The nanobody covered a patch of the bacterial toxin CcdB where a long loop, carrying leucines, prolines and lysines, lay beside strands that offered a mix of hydrophobic, polar and acidic side chains.

The target sequence was: MARFDVYVNPGSHAATTPYLLDVQSDLLDVLDSCMVIPLRSLEHFPKVKLPGRLTPVVTIKGQDFLLETPKMGAIPRRLLTMPVLSLRDMQPEITSALDFLFHGY

The starting nanobody was: QVQLVESGGGLVQAGGSLRLSCAASGSVDNIYKMGWYRQAPGKQRELVAAILSNGKILYADSVKGRFTISRDNAKNTVYLQMNSLKPGDTAVYYCNLIQRTRDWVARYWGQGTQVTVSS

In silico complex, binder last:
């Protein structure tokens, strides 16, 4: 398990938000909780306005998603059992969204 | 507005080849992704191949080694070279294009082109 790993969403909203992105520092992997950002499906949205760089678009297994950075939250780490892939190659975009959320720059 | 026009589909025997083309016209800037999806009767639409703006290329496992996606940026056209075709490749193939700016994202689909692989 590593920062920027993507997991299947174990929660009740998985139909519209099928994945969660781990954004917690690997230095904090001893915590019982993990900070995640939901990945919302774009399947039914032909055009979507974005709030600047806050919600990057990502592609996972050929499907397109919004990284809904403002909906970040904690989940018990034990529930993150179904890894999908890593978005480490998108670290600059994800980190920029996090910086924008917390610092506005 | 972006319009997508597919061409190159048809009937082919198993083991044969086809090349699909998808030309994008209109306001074709800020392309995040161009690619191909397919849908067989009674099945969900699935990824075949795509090219992302950072140069990353995606293939479905079922087509790796047989299909090759390429793009001509000057013409805003994406191609799918399909070799060693199998009856299971029979489907309607759709072109997909995603535009992305910092302020919006838009998704476009073509009308589709039929590919039929006979045994």
């Amino acid at each position: 398990m590593a920062r920027f790993d993507v997991y299947v969403n174990p929660g009740s909203h998985a139909a519209t938000t099928p994945y969660l992105l781990d954004v917690q520092s690997d230095l904090l992997d001893v915590l019982d909780s993990c900070m995640v950002i939901p990945l919302r499906s774009l399947e039914h949205f032909p055009k979507v306005k974005l709030p600047g760089r806050l919600t990057p678009v990502v592609t996972i297994k050929g499907q397109d998603f919004l990284l809904e950075t403002p909906k970040m939250g904690a989940i018990p780490r034990r529930l993150l059992t179904m890894p999908v892939l890593s978005l480490r190659d998108m670290q600059p975009e994800i980190t920029s969204a996090l910086d924008f959320l917390f610092h506005g720059y | 507005q972006v319009q997508l026009v597919e061409s190159g589909g048809g009937l082919v025997q198993a083991g044969g080849s086809l090349r699909l083309s998808c030309a994008a016209s209109g306001s074709v800037d800020n392309i995040y992704k161009m690619g191909w999806y397919r849908q067989a009767p009674g099945k969900q639409r699935e990824l075949v191949a795509a090219i992302l703006s950072n140069g990353k290329i995606l293939y479905a496992d079922s087509v790796k080694g047989r299909f090759t996606i390429s793009r001509d940026n000057a013409k805003n056209t994406v191609y799918l070279q399909m070799n060693s075709l199998k009856p299971g490749d029979t489907a309607v193939y759709y072109c997909n294009l995603i535009q992305r700016t910092r302020d919006w994202v838009a998704r476009y689909w073509g009308q589709g082109t039929q590919v039929t692989v006979s045994s």

Residues are numbered sequentially along each chain, not by an antibody scheme. At the start, the binder's third complementarity-determining region (CDR3) ran along the target loop, making backbone hydrogen bonds with Pro46, Val48, Leu50 and Gly52. CDR1 met target Val57, Thr59 and Asp64, the framework covered Gly62, and CDR2 reached Asp89. All structures and outcomes here were computed, and none was checked by experiment. Each variant was built from and compared with the incumbent, the best design up to that point.

## Variant 1: position 104

This variant put tyrosine in place of Trp104, a CDR3 residue that rested against target Lys47. It came out behind in the prediction, and no reliable pose emerged. The smaller ring may have covered the lysine less well, though there were no dependable contacts to confirm this.

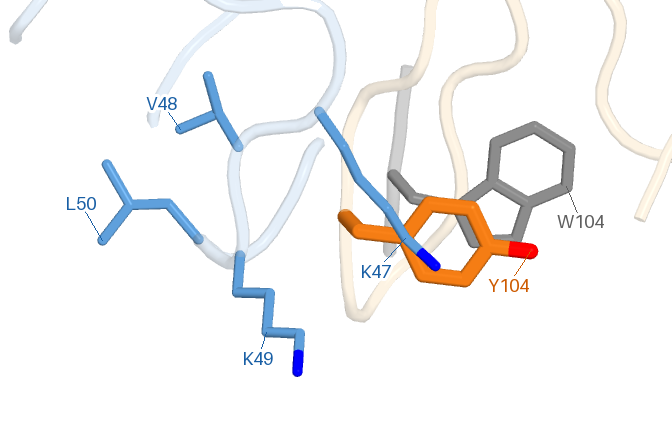
Tyrosine (orange) is shown in place of binder Trp104 (gray), beside target Lys47, Val48, Lys49 and Leu50 (blue). Throughout, dashed lines are the polar contacts of just the one model drawn; the description keeps to bonds found in a majority of the models.

## Variant 2: positions 32, 58, 100 and 103

The binder received methionine in place of Tyr32, glycine in place of Leu58, tryptophan in place of Arg100 and serine in place of Asp103. Tyr32 and Arg100 had both leaned on target Val57. Tyr32 had also hydrogen-bonded to target Thr59, which Leu58 grazed, and Asp103 had paired its backbone with target Leu50. The set was predicted to be deleterious and gave no trustworthy complex. Methionine lacks the tyrosine hydroxyl, but no one replacement could be blamed.

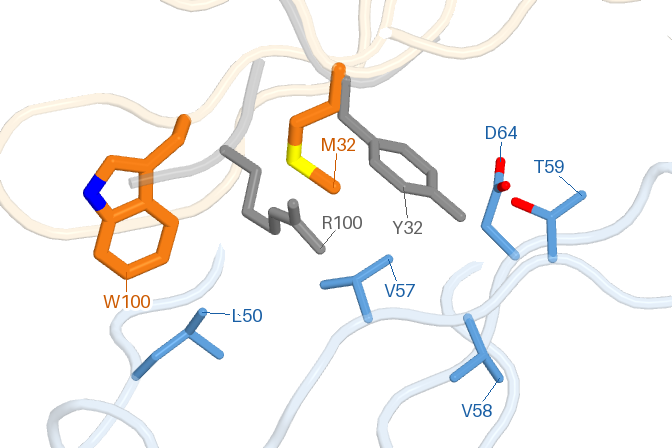
Tryptophan in place of Arg100 and methionine in place of Tyr32 are overlaid on the incumbent's pose, near target Val57 and Thr59.

## Variant 3: position 102

Methionine stood in place of binder Arg102, which had lain against target Gly52 and shared a backbone hydrogen bond with it. The prediction placed this variant behind the incumbent, with its position on the target uncertain. Methionine can make the same backbone bond, so that contact did not explain the result.

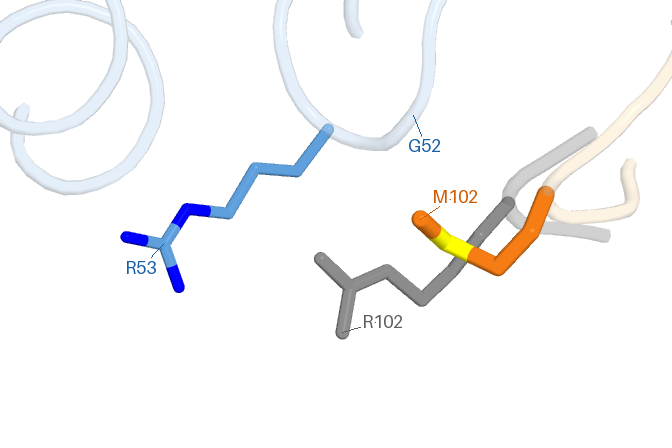
Methionine in place of Arg102 is overlaid on the incumbent's pose, beside target Gly52 and Arg53.

## Variant 4: positions 100 and 102

CDR3 took tryptophan in place of Arg100 and tyrosine in place of Arg102, whose target partners had been Val57 and Gly52 respectively. The pair came out behind in the prediction, without a convincing pose. Two bulky rings may have been hard to accommodate here, though their effects could not be separated.

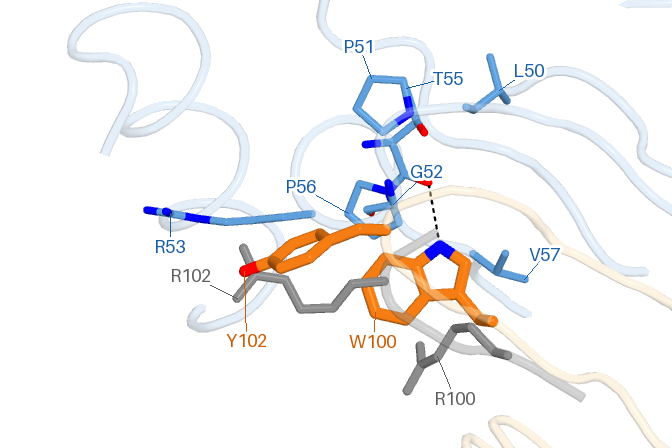
Tryptophan in place of Arg100 and tyrosine in place of Arg102 appear with target Gly52, Pro56 and Val57.

## Variant 5: positions 103 and 104

Here the binder had tyrosine in place of Asp103, a backbone partner of target Leu50, and valine in place of Trp104, which had covered target Lys47. The change was predicted to be deleterious, so the starting design remained the incumbent. No pose was firm enough to reveal a cause, although a short valine might have offered the lysine little.

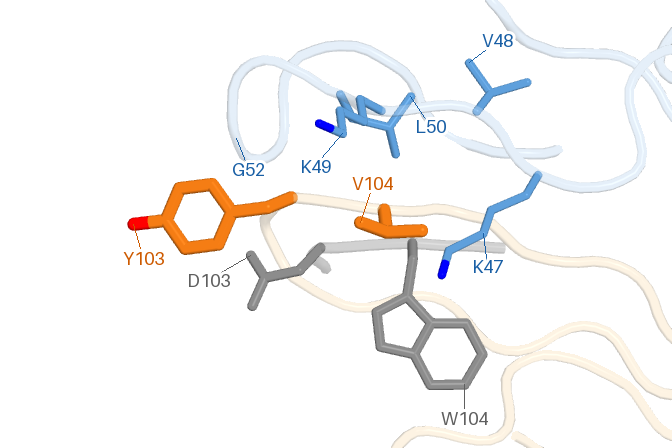
Valine in place of Trp104 and tyrosine in place of Asp103 are drawn with target Lys47, Leu50 and Gly52.

## Variant 6: position 100

The sole replacement was methionine in place of binder Arg100, which had pressed against target Val57. It came out ahead in the prediction and was carried forward.

Met100 touched target Gly52 and Pro56 as well as Val57. Binder Ile98 also reached Val57, and new backbone hydrogen bonds joined binder Thr101 to target Gly52 and binder Trp104 to target Leu50. In exchange, binder Tyr32 lost a hydrogen bond to target Thr59, and binder Val105 lost its packing against target Val48 and Leu50. A flexible, uncharged side chain probably suited this nonpolar patch better than arginine, letting the neighboring backbone settle against the target loop.

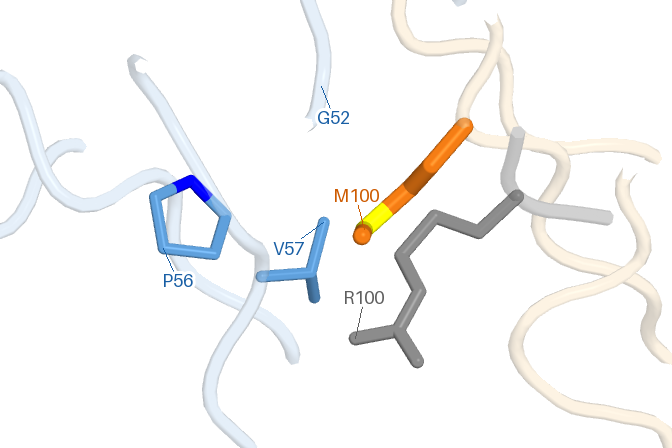
Methionine in place of Arg100 is shown with target Gly52, Pro56 and Val57.

## Variant 7: positions 98 and 101

This variant combined valine in place of Ile98 with aspartate in place of Thr101. The isoleucine had contacted target Val57 and Asp64, and the threonine's backbone had bonded to target Gly52. The pair was predicted to be about neutral and was not kept.

Val98 only brushed Asp64, and Asp101 only brushed target Leu50. Binder Met100 lost contact with target Gly52 and Pro56, while binder Arg102 took over the Gly52 bond and lay near the like-charged target Arg53. Binder Tyr32 traded a hydrogen bond to target Val57 for one to Thr59. The new bonds may have offset the thinner packing.

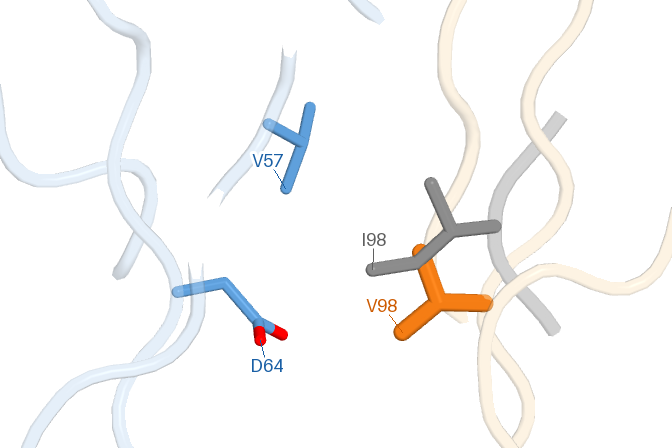
Valine in place of Ile98 appears beside target Val57 and Asp64.

## Variant 8: positions 32, 56, 105 and 107

The binder carried arginine in place of Tyr32, phenylalanine in place of Lys56, methionine in place of Val105 and alanine in place of Arg107. Tyr32 had engaged target Val57, and Val105 target Val48 and Leu66. Lys56 had formed a salt bridge with target Asp89, while Arg107 had bridged to target Glu43 and Asp64 and bonded to the backbone of Pro46. The variant fell far behind in the prediction and could not be placed reliably. Removing salt bridges while reshaping hydrophobic contacts was plausibly too much at once.

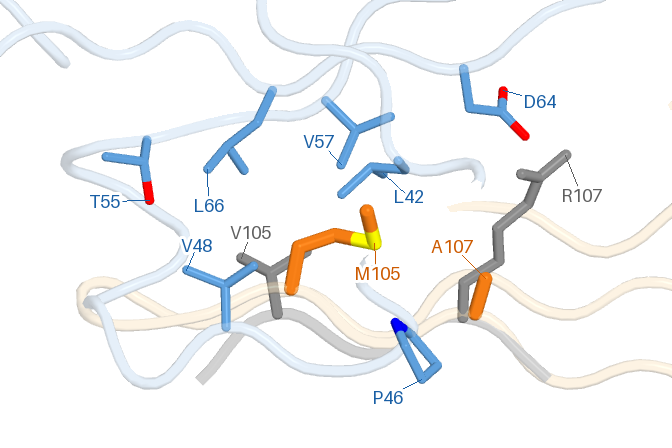
Methionine in place of Val105 and alanine in place of Arg107 are overlaid on the incumbent's pose, near target Leu42, Pro46, Val48, Asp64 and Leu66.

## Variant 9: position 104

Glutamate went in place of binder Trp104, which had lain on target Lys47 and bonded through its backbone to target Leu50. The prediction left the two designs roughly level, and the incumbent stayed.

Glu104 kept both contacts and added a salt bridge to Lys47. Binder Tyr32 regained its bond to target Thr59, and binder Arg107 packed against target Pro46. Charge pairing may have compensated for the lost ring, something the tyrosine of variant 1 could not offer.

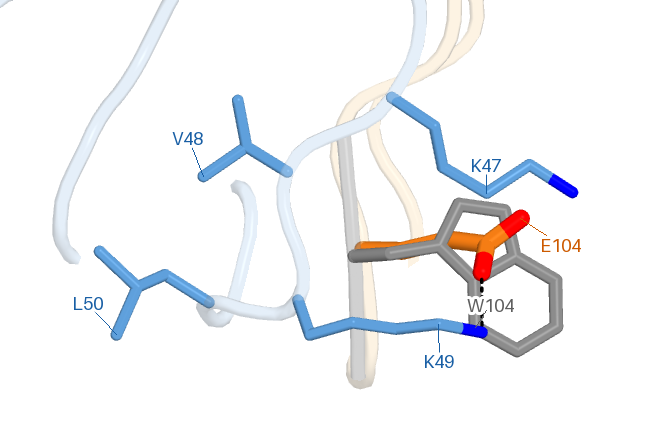
Glutamate in place of Trp104 is drawn with target Lys47, Val48, Lys49 and Leu50.

## Variant 10: position 101

CDR3 received proline in place of Thr101, whose backbone had hydrogen-bonded to target Gly52. This was predicted to be strongly deleterious, and no credible pose remained. Proline has no amide hydrogen and restricts the backbone, so it probably distorted the loop. Aspartate had been tolerated here in variant 7 despite losing the same bond, which pointed to loop shape more than to that bond alone.

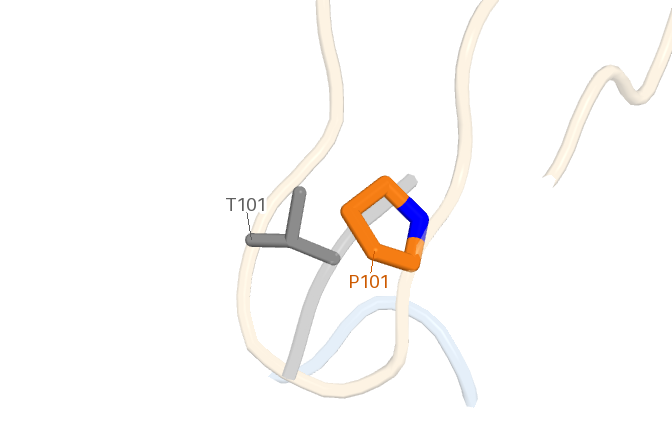
Proline is shown in place of binder Thr101.

## Variant 11: positions 103 and 107

The replacements were glutamate in place of Asp103 and leucine in place of Arg107. The aspartate had paired its backbone with target Leu50. The arginine had done so with target Pro46, besides forming salt bridges with Glu43 and Asp64. Together they came out ahead in the prediction, and both entered the incumbent.

Both backbone bonds survived, and Leu107 nestled against target Leu42 and Pro46. Binder Lys33 gained a hydrogen bond to target Thr59, while binder Tyr37 lost its bond to target Gly62. Covering nonpolar surface may have been worth more than the salt bridges, which often contribute little when exposed to water, but the leucine was never tested alone.

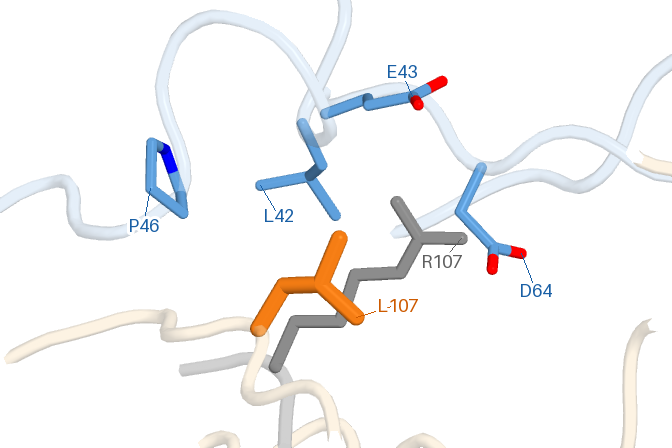
Leucine in place of Arg107 appears with target Leu42, Glu43, Pro46 and Asp64.

## Variant 12: positions 52 and 58

CDR2 took isoleucine in place of Leu52 and methionine in place of Leu58. Neither leucine had a persistent target contact in the incumbent. The pair was predicted to be beneficial, and both were kept. Met58 rested on target Thr59, while Ile52 still had no regular partner. Methionine's longer reach was a plausible reason, though an indirect effect of the isoleucine could not be excluded.

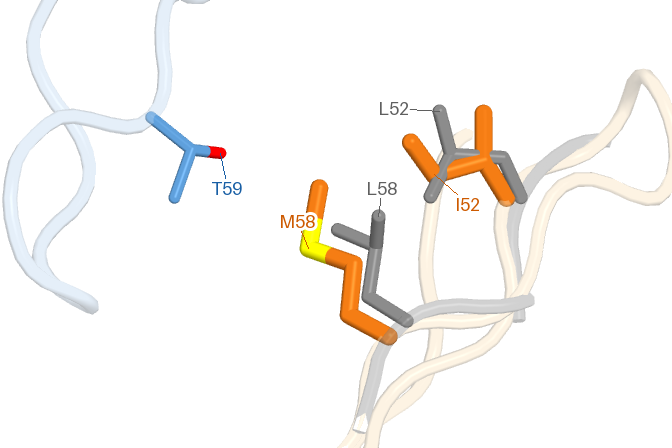
Methionine in place of Leu58 and isoleucine in place of Leu52 are shown with target Thr59.

## Variant 13: positions 30, 102, 104 and 106

This variant had glycine in place of Asn30, glutamate in place of both Arg102 and Trp104, and asparagine in place of Ala106. Asn30 had made no lasting target contact, and Arg102 had merely skimmed target Pro51. Trp104 and Ala106 had both touched target Lys47, with Trp104 also bonding to the backbone of target Leu50. The prediction put it ahead, making it the incumbent.

The new residues largely repeated the old contacts, except that Glu104 kept only the backbone bond, without the salt bridge seen in variant 9. Elsewhere, binder Tyr37 recovered its bond to target Gly62, and the bridge from binder Lys56 to target Asp89 reappeared. A more acidic CDR3 may have suited the lysine-bearing target loop, but the contacts singled out no replacement.

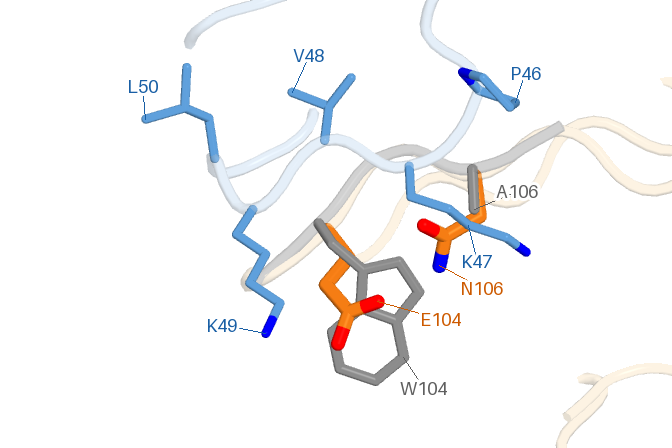
Glutamate in place of Trp104 and asparagine in place of Ala106 are drawn along target Pro46 through Leu50.

## Variant 14: positions 33 and 102

The binder received asparagine in place of Lys33 and glycine in place of Glu102. The lysine had hydrogen-bonded to target Thr59 and formed a salt bridge with Asp64, whereas the glutamate had scarcely met target Pro51. The variant came out far behind in the prediction, with no dependable pose. A short, neutral asparagine could not reproduce the salt bridge, which was a likely cost, though glycine might also have loosened CDR3.

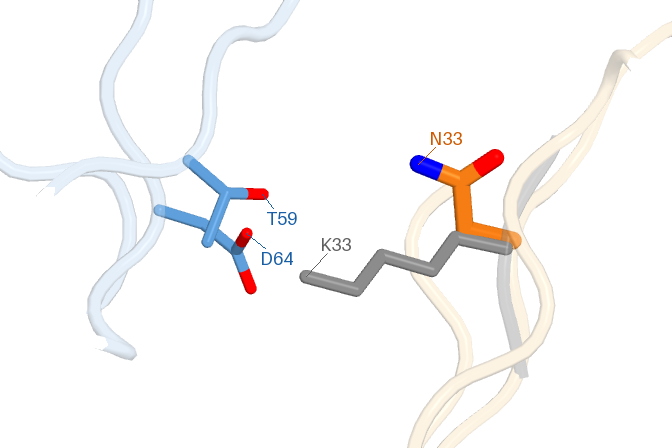
Asparagine in place of Lys33 is overlaid on the incumbent's pose, beside target Thr59 and Asp64.

## Variant 15: positions 100 and 104

CDR3 carried aspartate in place of Met100 and isoleucine in place of Glu104. The methionine had covered target Gly52, Pro56 and Val57, and the glutamate's backbone had bonded to target Leu50. The combination was predicted to be severely deleterious and left the complex unresolved. A short, charged side chain probably fitted the nonpolar patch poorly, consistent with variant 6, although the isoleucine may have contributed.

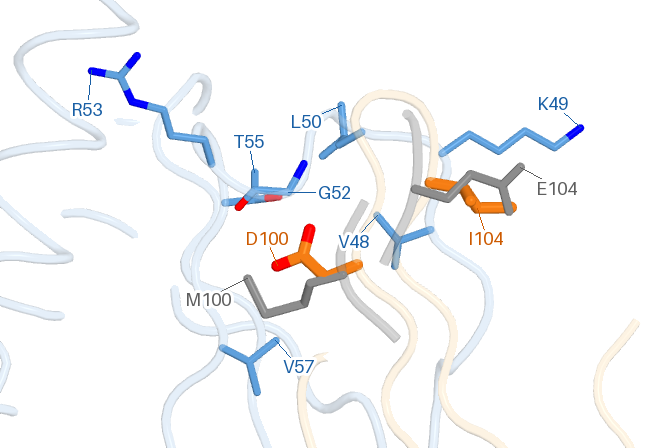
Aspartate in place of Met100 and isoleucine in place of Glu104 appear with target Leu50, Gly52 and Val57.

## Variant 16: positions 100, 103, 104 and 107

The replacements were arginine in place of Met100, aspartate in place of Glu103, tyrosine in place of Glu104 and arginine in place of Leu107. Met100 had lain against target Gly52, Pro56 and Val57, both glutamates had made backbone bonds to target Leu50, and Leu107 had contacted target Leu42, Glu43 and Pro46. In the prediction this variant landed far behind, lacking a reliable pose. It restored three starting residues and repeated the tyrosine of variant 1, so several disadvantages probably added up.

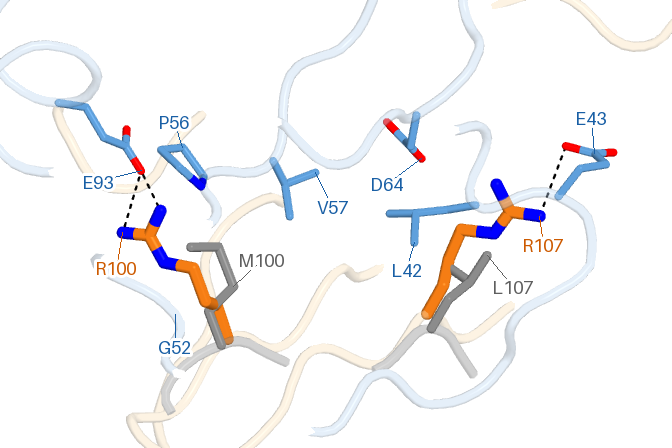
Arginines in place of Leu107 and Met100 are shown with target Leu42, Glu43, Gly52, Pro56 and Val57.

## The resulting design and what the target favored

The best design overall was variant 13, which came out far ahead of the starting nanobody in the prediction and had a confidently modelled interface. It differed from the start by Gly30, Ile52, Met58, Met100, Glu102, Glu103, Glu104, Asn106 and Leu107.

Its sequence was: QVQLVESGGGLVQAGGSLRLSCAASGSVDGIYKMGWYRQAPGKQRELVAAIISNGKIMYADSVKGRFTISRDNAKNTVYLQMNSLKPGDTAVYYCNLIQMTEEEVNLYWGQGTQVTVSS

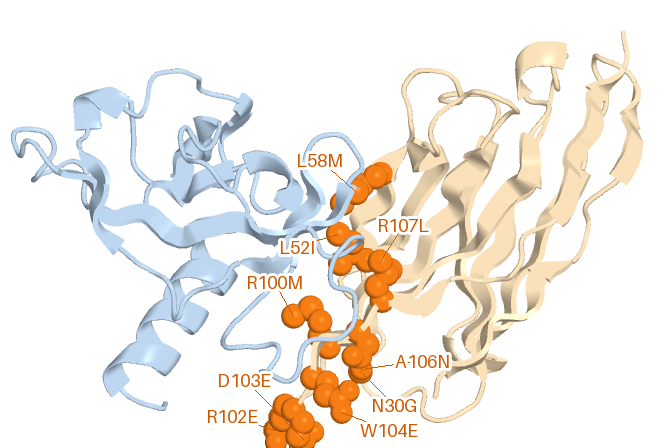
The whole final complex is shown with the target in pale blue, the binder in pale orange and the side chains that differ from the start as orange spheres.

The predictions favored a CDR3 that paired its backbone with target Pro46, Val48, Leu50 and Gly52 while laying aliphatic side chains on the nonpolar surface alongside. Methionine at binder position 100, over target Gly52, Pro56 and Val57, had the clearest support as the only gain traced to a single replacement. Binder Ile98, Val105 and Leu107 extended that layer around target Leu42. Glutamates at binder positions 102 to 104 were compatible with it, though none was shown to help alone.

Outside CDR3, the favored design kept Tyr32 on target Val57, Met58 on target Thr59, and framework Tyr37 and Leu47 at target Gly62. It also kept long, positive side chains at positions 33 and 56, facing target Asp64 and Asp89 respectively.

As single replacements in the binder, the predictions disfavored proline at 101 most sharply, and also methionine at 102 and tyrosine at 104. Evidence from combined replacements, and therefore weaker, argued against aspartate or tryptophan at 100, valine or isoleucine at 104, and giving up Tyr32 or Lys33.